Scientist: How does a small protein grip a site where exposed hydrocarbon and aromatic side chains lie among lysines, arginines and polar loops? That is the problem posed by this DUF7793 domain-containing protein from Bacteroidota, and our binder is a 93-residue minibinder.

The target sequence is MALHFRADGILHVNVITEQEVTAEQVKETVDFTKNILKGERVPHLITTEKPYVIPNNEAREYLASKHREEISCADAYILKSLAQKIIAKFYIRINKPRIPTNFFTDNDSAIIWLKTFI

The starting binder is NPLLPLEEYYRFANGSELRVYADGLSPEDLRDYEVIARWFRDLVESRRARATLHLVRRGDIWEATLRINGRVHRVTVSADGSVDEFSEEEEEQ

In silico complex, binder last:
């Protein structure tokens, strides 16, 4: 995963993998981010390079957990495929993430929404 | 050109199972279908569940209905975002 700390206070995470996202990858990214943020919580913009990249079950349980809440105050995901859109709706209702979580098809709308949490 | 209805059955070593019914799909929908079905297989296996997924495309509308652990989850979405609905209820016994 590639991280970019934006000047406006949003953390941009770009998922580079072409394979499913694993819980180990998510844990490593959260731990890295936690060490840099030193207890702060910031809004996150999450993008993928490929339109069909999705987290496996263990990864999404971790993303919905308190571990995510420790570094993020809101998550905005940019979706590129219909599969991702359907999965996102089920993720919200089944895994019930602990923080505000929303899905967008364009970056500008996501950034506007995320700025409401700064 | 819509494909004929699809029906797939998955039984996992831990005893969980998933039946998938898909209708109204065109050939260009198959990549989305495969990704969706894989996600639900992973969900069902991890929860040791017995589940049924109906995935129906009607024009620009996709309807997904998941029956799992006595509950029915329904998602309806459109490509342009004008339809975005979710509902949940208990299955009748």
């Amino acid at each position: 995963m590639a991280l970019h700390f934006r000047a406006d206070g949003i953390l941009h995470v770009n998922v580079i993998t072409e394979q499913e996202v694993t819980a180990e990858q998510v844990k490593e990214t959260v731990d890295f981010t936690k060490n840099i943020l030193k207890g702060e919580r910031v809004p996150h913009l999450i993008t993928t390079e490929k339109p069909y990249v999705i987290p496996n079950n263990e990864a999404r349980e971790y993303l919905a957990s308190k571990h995510r809440e420790e570094i993020s105050c809101a998550d905005a995901y940019i979706l590129k495929s219909l599969a991702q859109k359907i999965i996102a709706k089920f993720y919200i209702r089944i895994n019930k993430p602990r923080i505000p979580t929303n899905f967008f098809t364009d970056n500008d709308s996501a950034i506007i929404w995320l700025k409401t949490f700064i | 050109n819509p494909l004929l209805p699809l029906e797939e059955y998955y039984r996992f070593a831990n005893g969980s199972e998933l039946r998938v019914y898909a209708d109204g799909l065109s050939p260009e929908d198959l990549r989305d279908y495969e990704v969706i079905a894989r996600w639900f297989r992973d969900l069902v296996e991890s929860r040791r569940a017995r589940a049924t997924l109906h995935l129906v495309r009607r024009g620009d509308i996709w309807e997904a209905t998941l029956r799992i652990n006595g509950r029915v989850h329904r998602v309806t979405v459109s490509a342009d975002g004008s339809v975005d609905e979710f509902s949940e209820e208990e299955e009748e016994q």

Colleague: The structures and binding effects here are all computed predictions, not measurements. The binder's first helix lies across the target's Y52, I54, A83 and I87, while its fourth and fifth strands cover L82, I86 and F90. Each mutant is compared with the parent, the best design so far, and its mutations carry forward only if it improves on that parent.

Scientist: Is the binder mutation V75P predicted to strengthen or weaken binding?

Colleague: It is predicted to weaken it. V75, in the fifth strand, rests against the target's K89 and F90. Proline keeps those contacts and reaches R93, though the binder's E88 loses its salt bridge to that arginine. Proline lacks a backbone NH and fits strands poorly, so local strain is a plausible cause.

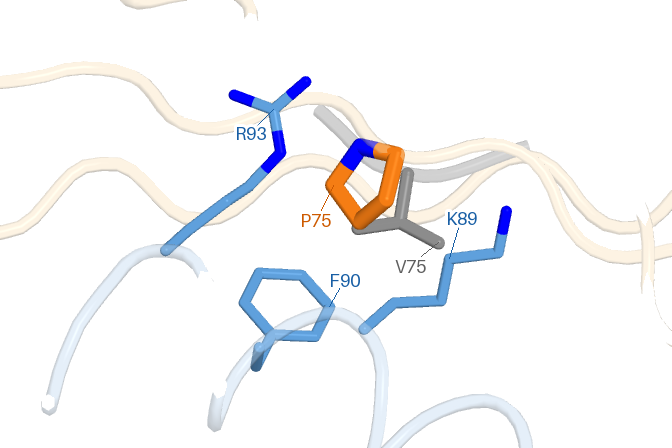
V75P near the target's K89, F90 and R93, with the old side chain gray, the new one orange and target residues blue. The close-ups each come from a single predicted structure, whose polar contacts are dashed; the text goes by what most predictions agree on, which may be fewer bonds.

Scientist: Is A79S a stronger binder than the parent?

Colleague: No, it is predicted to be equivalent. This loop residue hydrogen-bonds to the target's K85 through its backbone, which serine does as well as alanine. The E88 salt bridge disappears here too, so it seems dispensable.

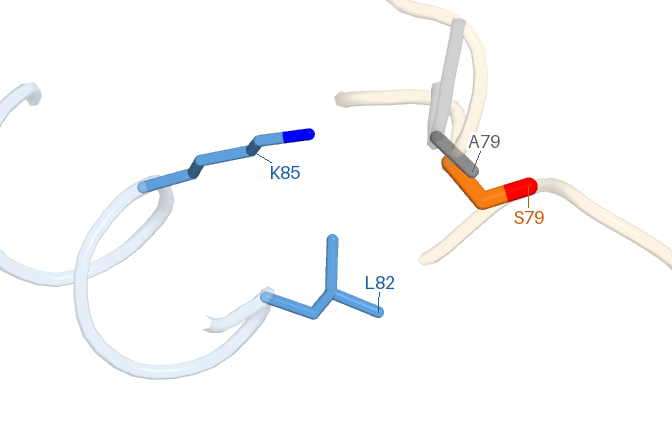
A79S beside the target's L82 and K85.

Scientist: Does I36V+H73Y bind less well than the parent?

Colleague: No, just as well in the prediction. In the first helix, valine keeps the contact I36 makes with the target's A83 and adds I86. In the fifth strand, tyrosine replaces histidine against the target's F90. Both preserve the character of the side chain, one branched and nonpolar, the other a flat ring.

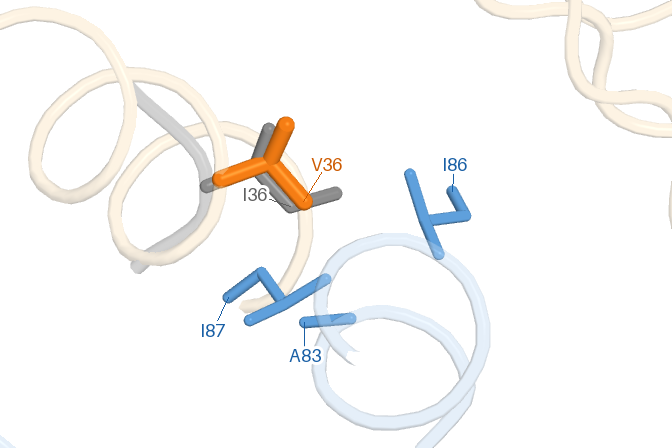
I36V with the target's A83, I86 and I87.

Scientist: Would you call D32S+R38F beneficial, detrimental or neutral?

Colleague: Detrimental to predicted binding. The binder's D32 nestles against the target's Y52 and A83, and hydrogen-bonds to Y52 and the backbone of L82 and A83. Serine loses those bonds and hardly reaches the surface. Nearby in the helix, R38 only grazes the target's Y52 and I54, whereas phenylalanine meets E20. I suspect the vacated space at 32, but the two mutations aren't separated.

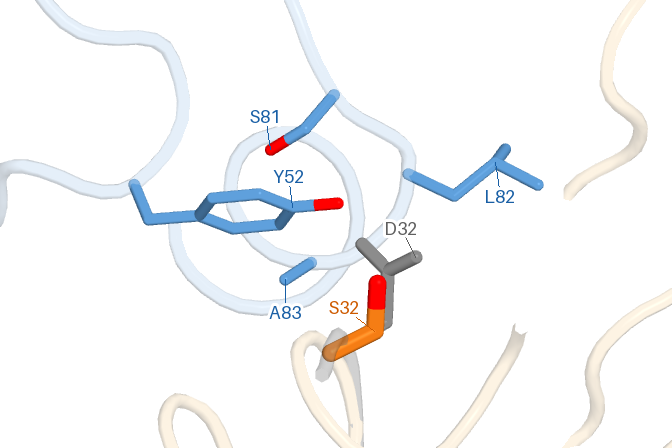
D32S near the target's Y52, S81, L82 and A83.

Scientist: Which way does F40L+L55R move predicted binding?

Colleague: It weakens it. The helix residue F40 touches the target's F90, and L55 in the third strand brushes I86, but neither replacement holds a lasting contact. The binder's L43, S46 and A79 also lose interactions, while H73 gains some. Putting a charge near that nonpolar patch could be the trouble, though either mutation might contribute.

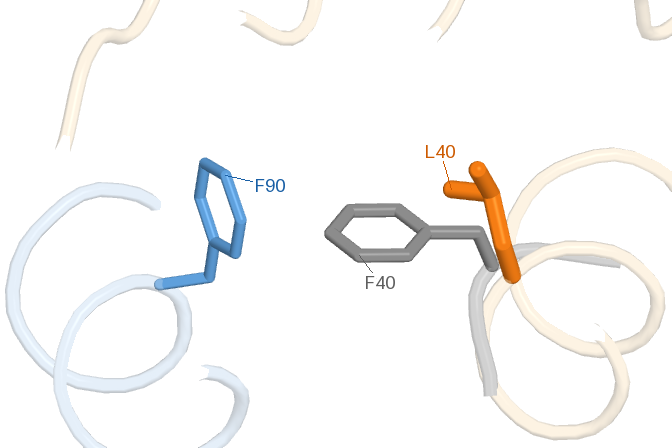
F40L beside the target's F90.

Scientist: Does P2A bind more strongly than the parent?

Colleague: No, the prediction is about the same. Position 2 is in a loop at the start of the binder, and neither proline nor alanine engages the target.

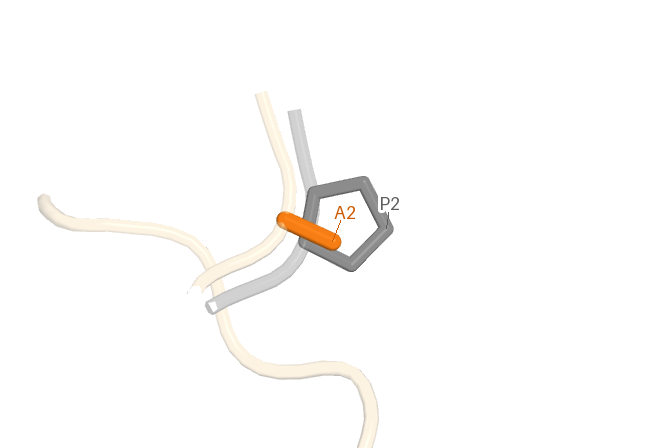
P2A, with no target residue close enough to be drawn.

Scientist: Is any binding lost with R31E+L66Y?

Colleague: No, it is expected to bind just as well. Helix position 31 leans on the target's Y52 with either charge, suggesting that the side chain's carbon stem makes the contact. In the fourth strand, tyrosine keeps the contact L66 has with the target's F90 and extends to I94, without a net gain.

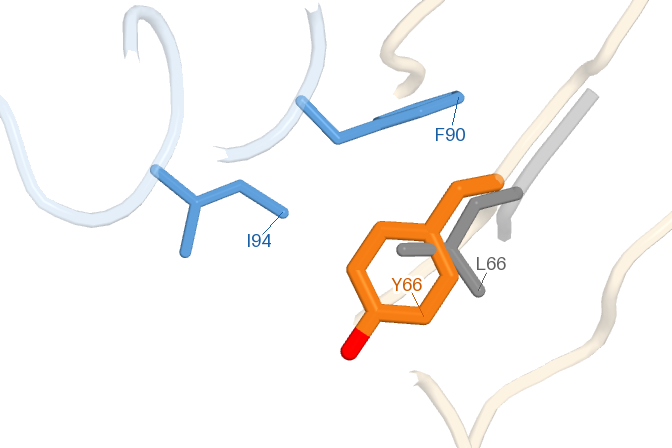
L66Y with the target's F90 and I94.

Scientist: Which label fits S46E+A64L: beneficial, detrimental or neutral?

Colleague: Neutral, by the prediction. Glutamate at helix position 46 still touches the target's N57, but gives up serine's hydrogen bond and sits near the like-charged E61. The binder's D42 also leaves N57. Meanwhile leucine at 64, in the fourth strand, adds the target's I86 to alanine's contact with F90. Extra packing may offset the polar losses, or both may matter little.

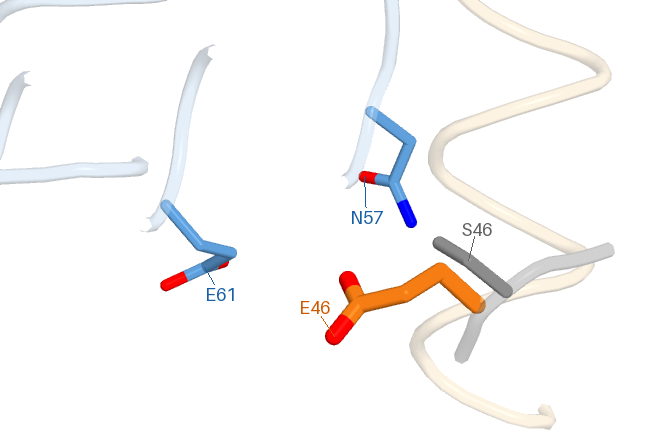
S46E near the target's N57 and E61.

Scientist: Should we expect I36K+L55K to strengthen or weaken binding?

Colleague: It is predicted to weaken it greatly. In the parent, I36 sits against the target's A83 and L55 lies at the edge of I86. The mutant has no reliable modelled placement on the target, so there are no new contacts to read. Burying lysines there would strip water from their charges, a likely cost that I can't divide between them.

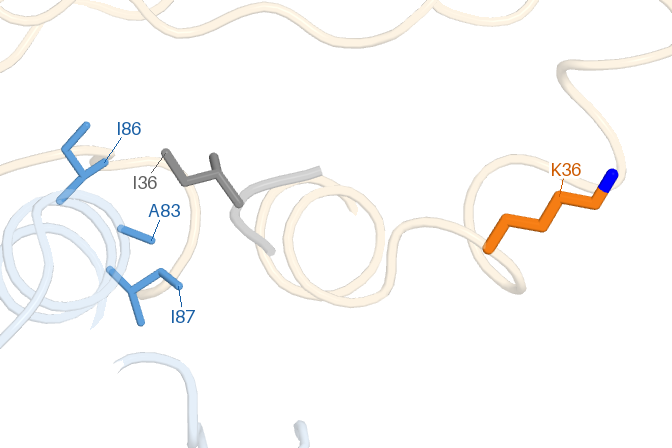
I36K laid onto the parent's pose, with the target's A83, I86 and I87.

Scientist: Is H73Y on its own stronger than the parent?

Colleague: No, it is computed to be equivalent. Either ring lies against the target's F90. Since adding I36V to this mutation is also neutral, valine appears to be an acceptable substitute at 36.

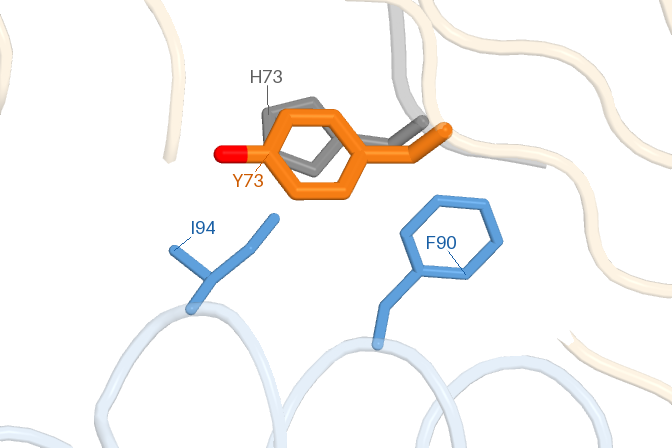
H73Y beside the target's F90 and I94.

Scientist: Does L55M+W62L bind less well?

Colleague: No, predicted binding holds. Methionine loses the faint contact of L55 with the target's I86, but stays nonpolar, unlike arginine or lysine. In the fourth strand, leucine covers the target's L82 and I86 as W62 does, and the binder's A64 now meets I86 too. A tryptophan doesn't seem essential there.

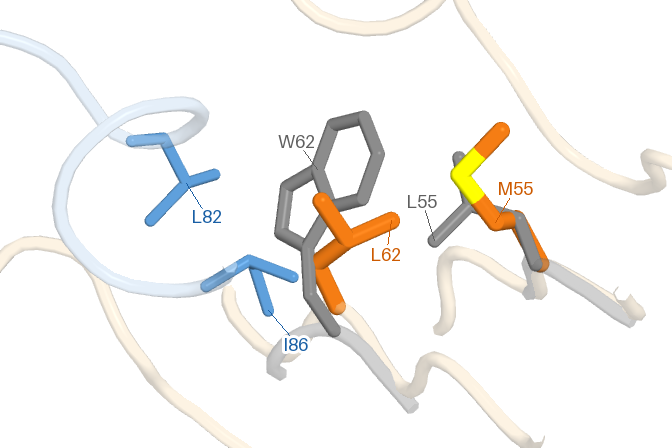
W62L and L55M with the target's L82 and I86.

Scientist: Is D42S+F86K beneficial, detrimental or neutral?

Colleague: It is predicted to be neutral. Serine loses the hydrogen bond from the helix residue D42 to the target's N57 backbone. In the binder's tail, F86 lies along the target's R93, while lysine merely skims K89. The salt bridges from the binder's D84 and E88 and the backbone bond from A79 also go, as V77 gains the target's L82, K85 and K89. These outlying polar contacts look replaceable.

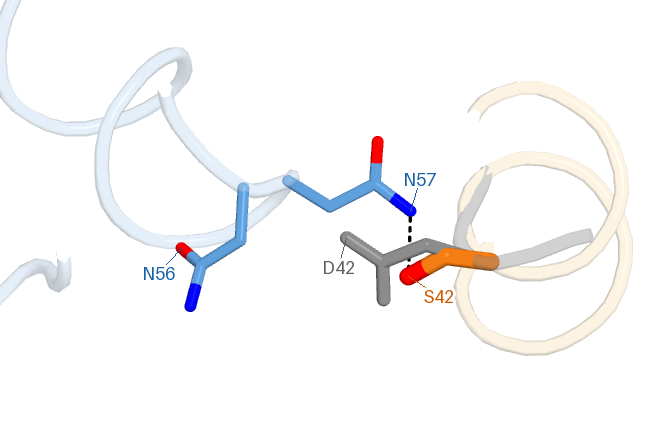
D42S near the target's N56 and N57.

Scientist: Does D84L strengthen or weaken the predicted interaction?

Colleague: Neither, it stays about the same. The loop residue D84 forms a salt bridge with the target's K89, and leucine makes no persistent contact. An exposed ion pair often earns little, because water solvates the separate charges nearly as well.

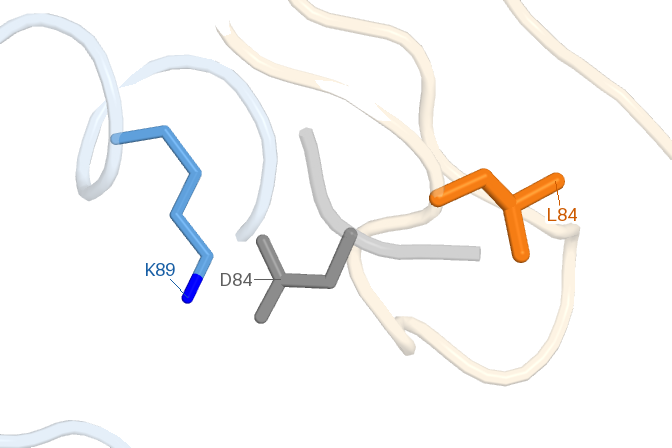
D84L beside the target's K89.

Scientist: Is W39F a stronger binder than the parent?

Colleague: Yes, it is predicted to be stronger, and it becomes the parent. W39 points from the first helix toward the target's I54, R60, I87 and F90. Phenylalanine keeps all but I54, and the E88 salt bridge drops out. Lost contacts don't explain an improvement, but the smaller, wholly nonpolar ring may sit more comfortably in this hollow.

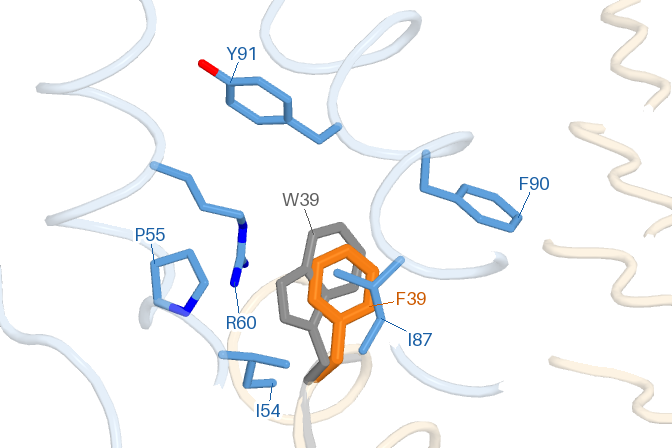
W39F among the target's I54, P55, R60, I87, F90 and Y91.

Scientist: Does F39P bind less well than this new parent?

Colleague: Yes, far less well in the prediction, and no dependable bound arrangement emerges. Proline removes the ring that meets the target's R60, I87 and F90, and it interrupts the hydrogen bonding of a helix. It probably both empties the hollow and distorts the binder.

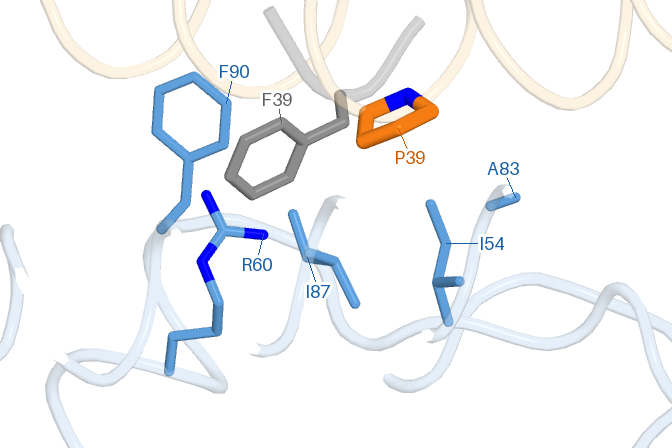
F39P with the target's I54, R60, A83, I87 and F90.

Scientist: How would you label V35I+F39W: beneficial, detrimental or neutral?

Colleague: Detrimental, as modelled. Isoleucine at helix position 35 touches the target's Y52, I54 and A83, just as valine does, and tryptophan regains I54. Going back to tryptophan undoes a mutation that helps on its own, which could account for the decline. The effect of V35I remains unclear.

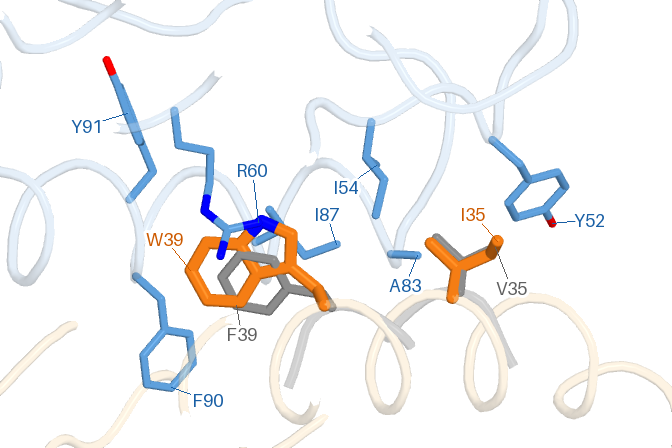
F39W and V35I with the target's Y52, I54, R60, A83, I87, F90 and Y91.

Scientist: Is D32E+F40A expected to strengthen or weaken binding?

Colleague: It is expected to strengthen it, so both mutations join W39F in the parent. Glutamate keeps the hydrogen bonds to the target's Y52 and the backbone of L82 and A83, while its side chain now lies against L82 in place of A83. Alanine gives up the contact of F40 with the target's F90. The binder's I36 gains I86, H73 gains I94, and R47 forms a salt bridge with E61, while L43, S46 and A79 lose interactions. The helix may be settling differently, but neither mutation can take the credit alone.

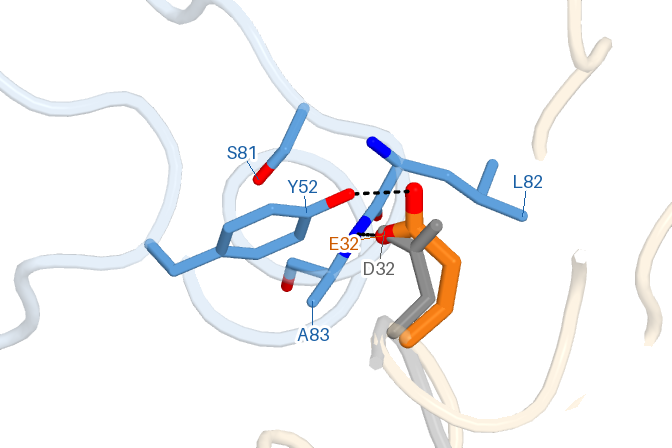
D32E near the target's Y52, S81, L82 and A83.

Scientist: Is E32M+E88W stronger than that parent?

Colleague: No, it is predicted to be equivalent. Methionine loses glutamate's hydrogen bonds but lies against the target's L82 and A83. In the tail, tryptophan trades the salt bridge with the target's R93, which this parent has, for contacts with P97, P100 and T101. The binder's W62 loses L82 and I86. Nonpolar contact may make up for the lost bonds, at either mutated position.

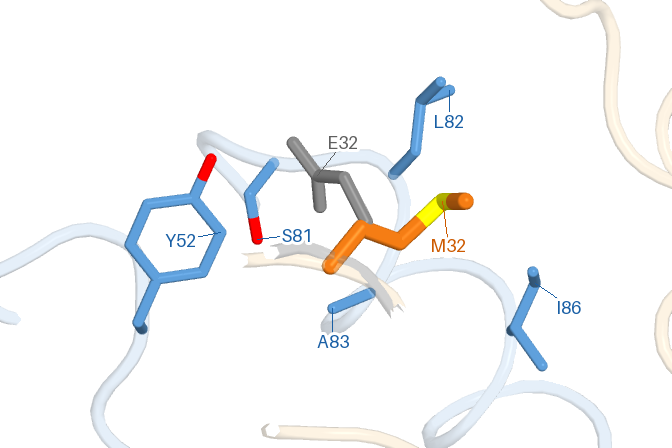
E32M with the target's Y52, S81, L82, A83 and I86.

Scientist: Does W62F+A64L bind less well than the parent?

Colleague: Yes, less well by the prediction. In the fourth strand, phenylalanine keeps the target's L82 but loses I86, which leucine at 64 picks up alongside F90. The binder's V77 loses K89, while D84 regains its salt bridge. A64L and a smaller residue at 62 each appear in neutral mutants of the starting design, so this combination may fit poorly, but the contacts don't settle why.

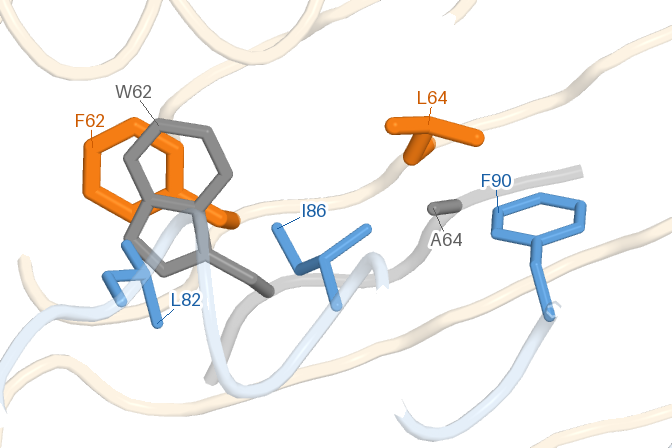
A64L and W62F with the target's L82, I86 and F90.

Scientist: Which design comes out best overall?

Colleague: The one carrying D32E+W39F+F40A. It is predicted to bind far better than the start, and its interface is modelled with confidence.

Its sequence is NPLLPLEEYYRFANGSELRVYADGLSPEDLREYEVIARFARDLVESRRARATLHLVRRGDIWEATLRINGRVHRVTVSADGSVDEFSEEEEEQ

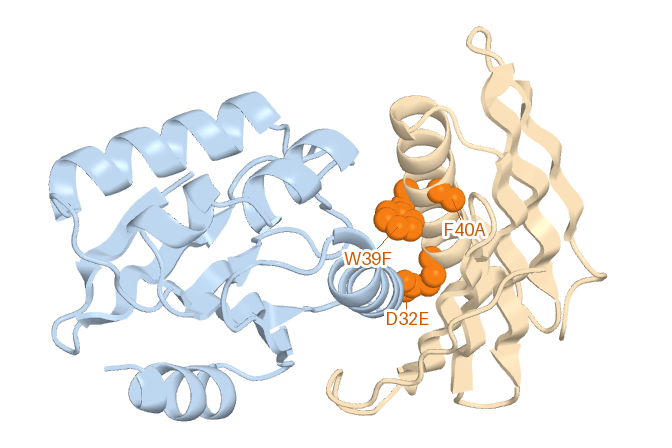
The final complex, with the target pale blue, the binder pale orange and the side chains that differ from the start as orange spheres.

Scientist: So what does this target want from a binder?

Colleague: The predictions favor a closely fitted nonpolar center. The clearest preference is phenylalanine over tryptophan at binder position 39, against the target's R60, I87 and F90. Beside it, branched nonpolar residues at 35 and 36 cover the target's I54, A83 and I86. At 32 they favor a side chain that reaches the target's L82 and A83, with hydrogen-bonding glutamate in the best design, accompanied by a small alanine at 40.

On the strands, they support nonpolar or aromatic residues at 62, 64, 66, 73, 75 and 77 over the target's L82, I86, F90 and I94. The polar contacts at binder positions 42, 46, 84 and 88 look negotiable. The predictions argue against proline at 39 or 75 and, less surely because the mutations come in pairs, against positive charges at 36 and 55, serine at 32, and phenylalanine at 62 combined with leucine at 64.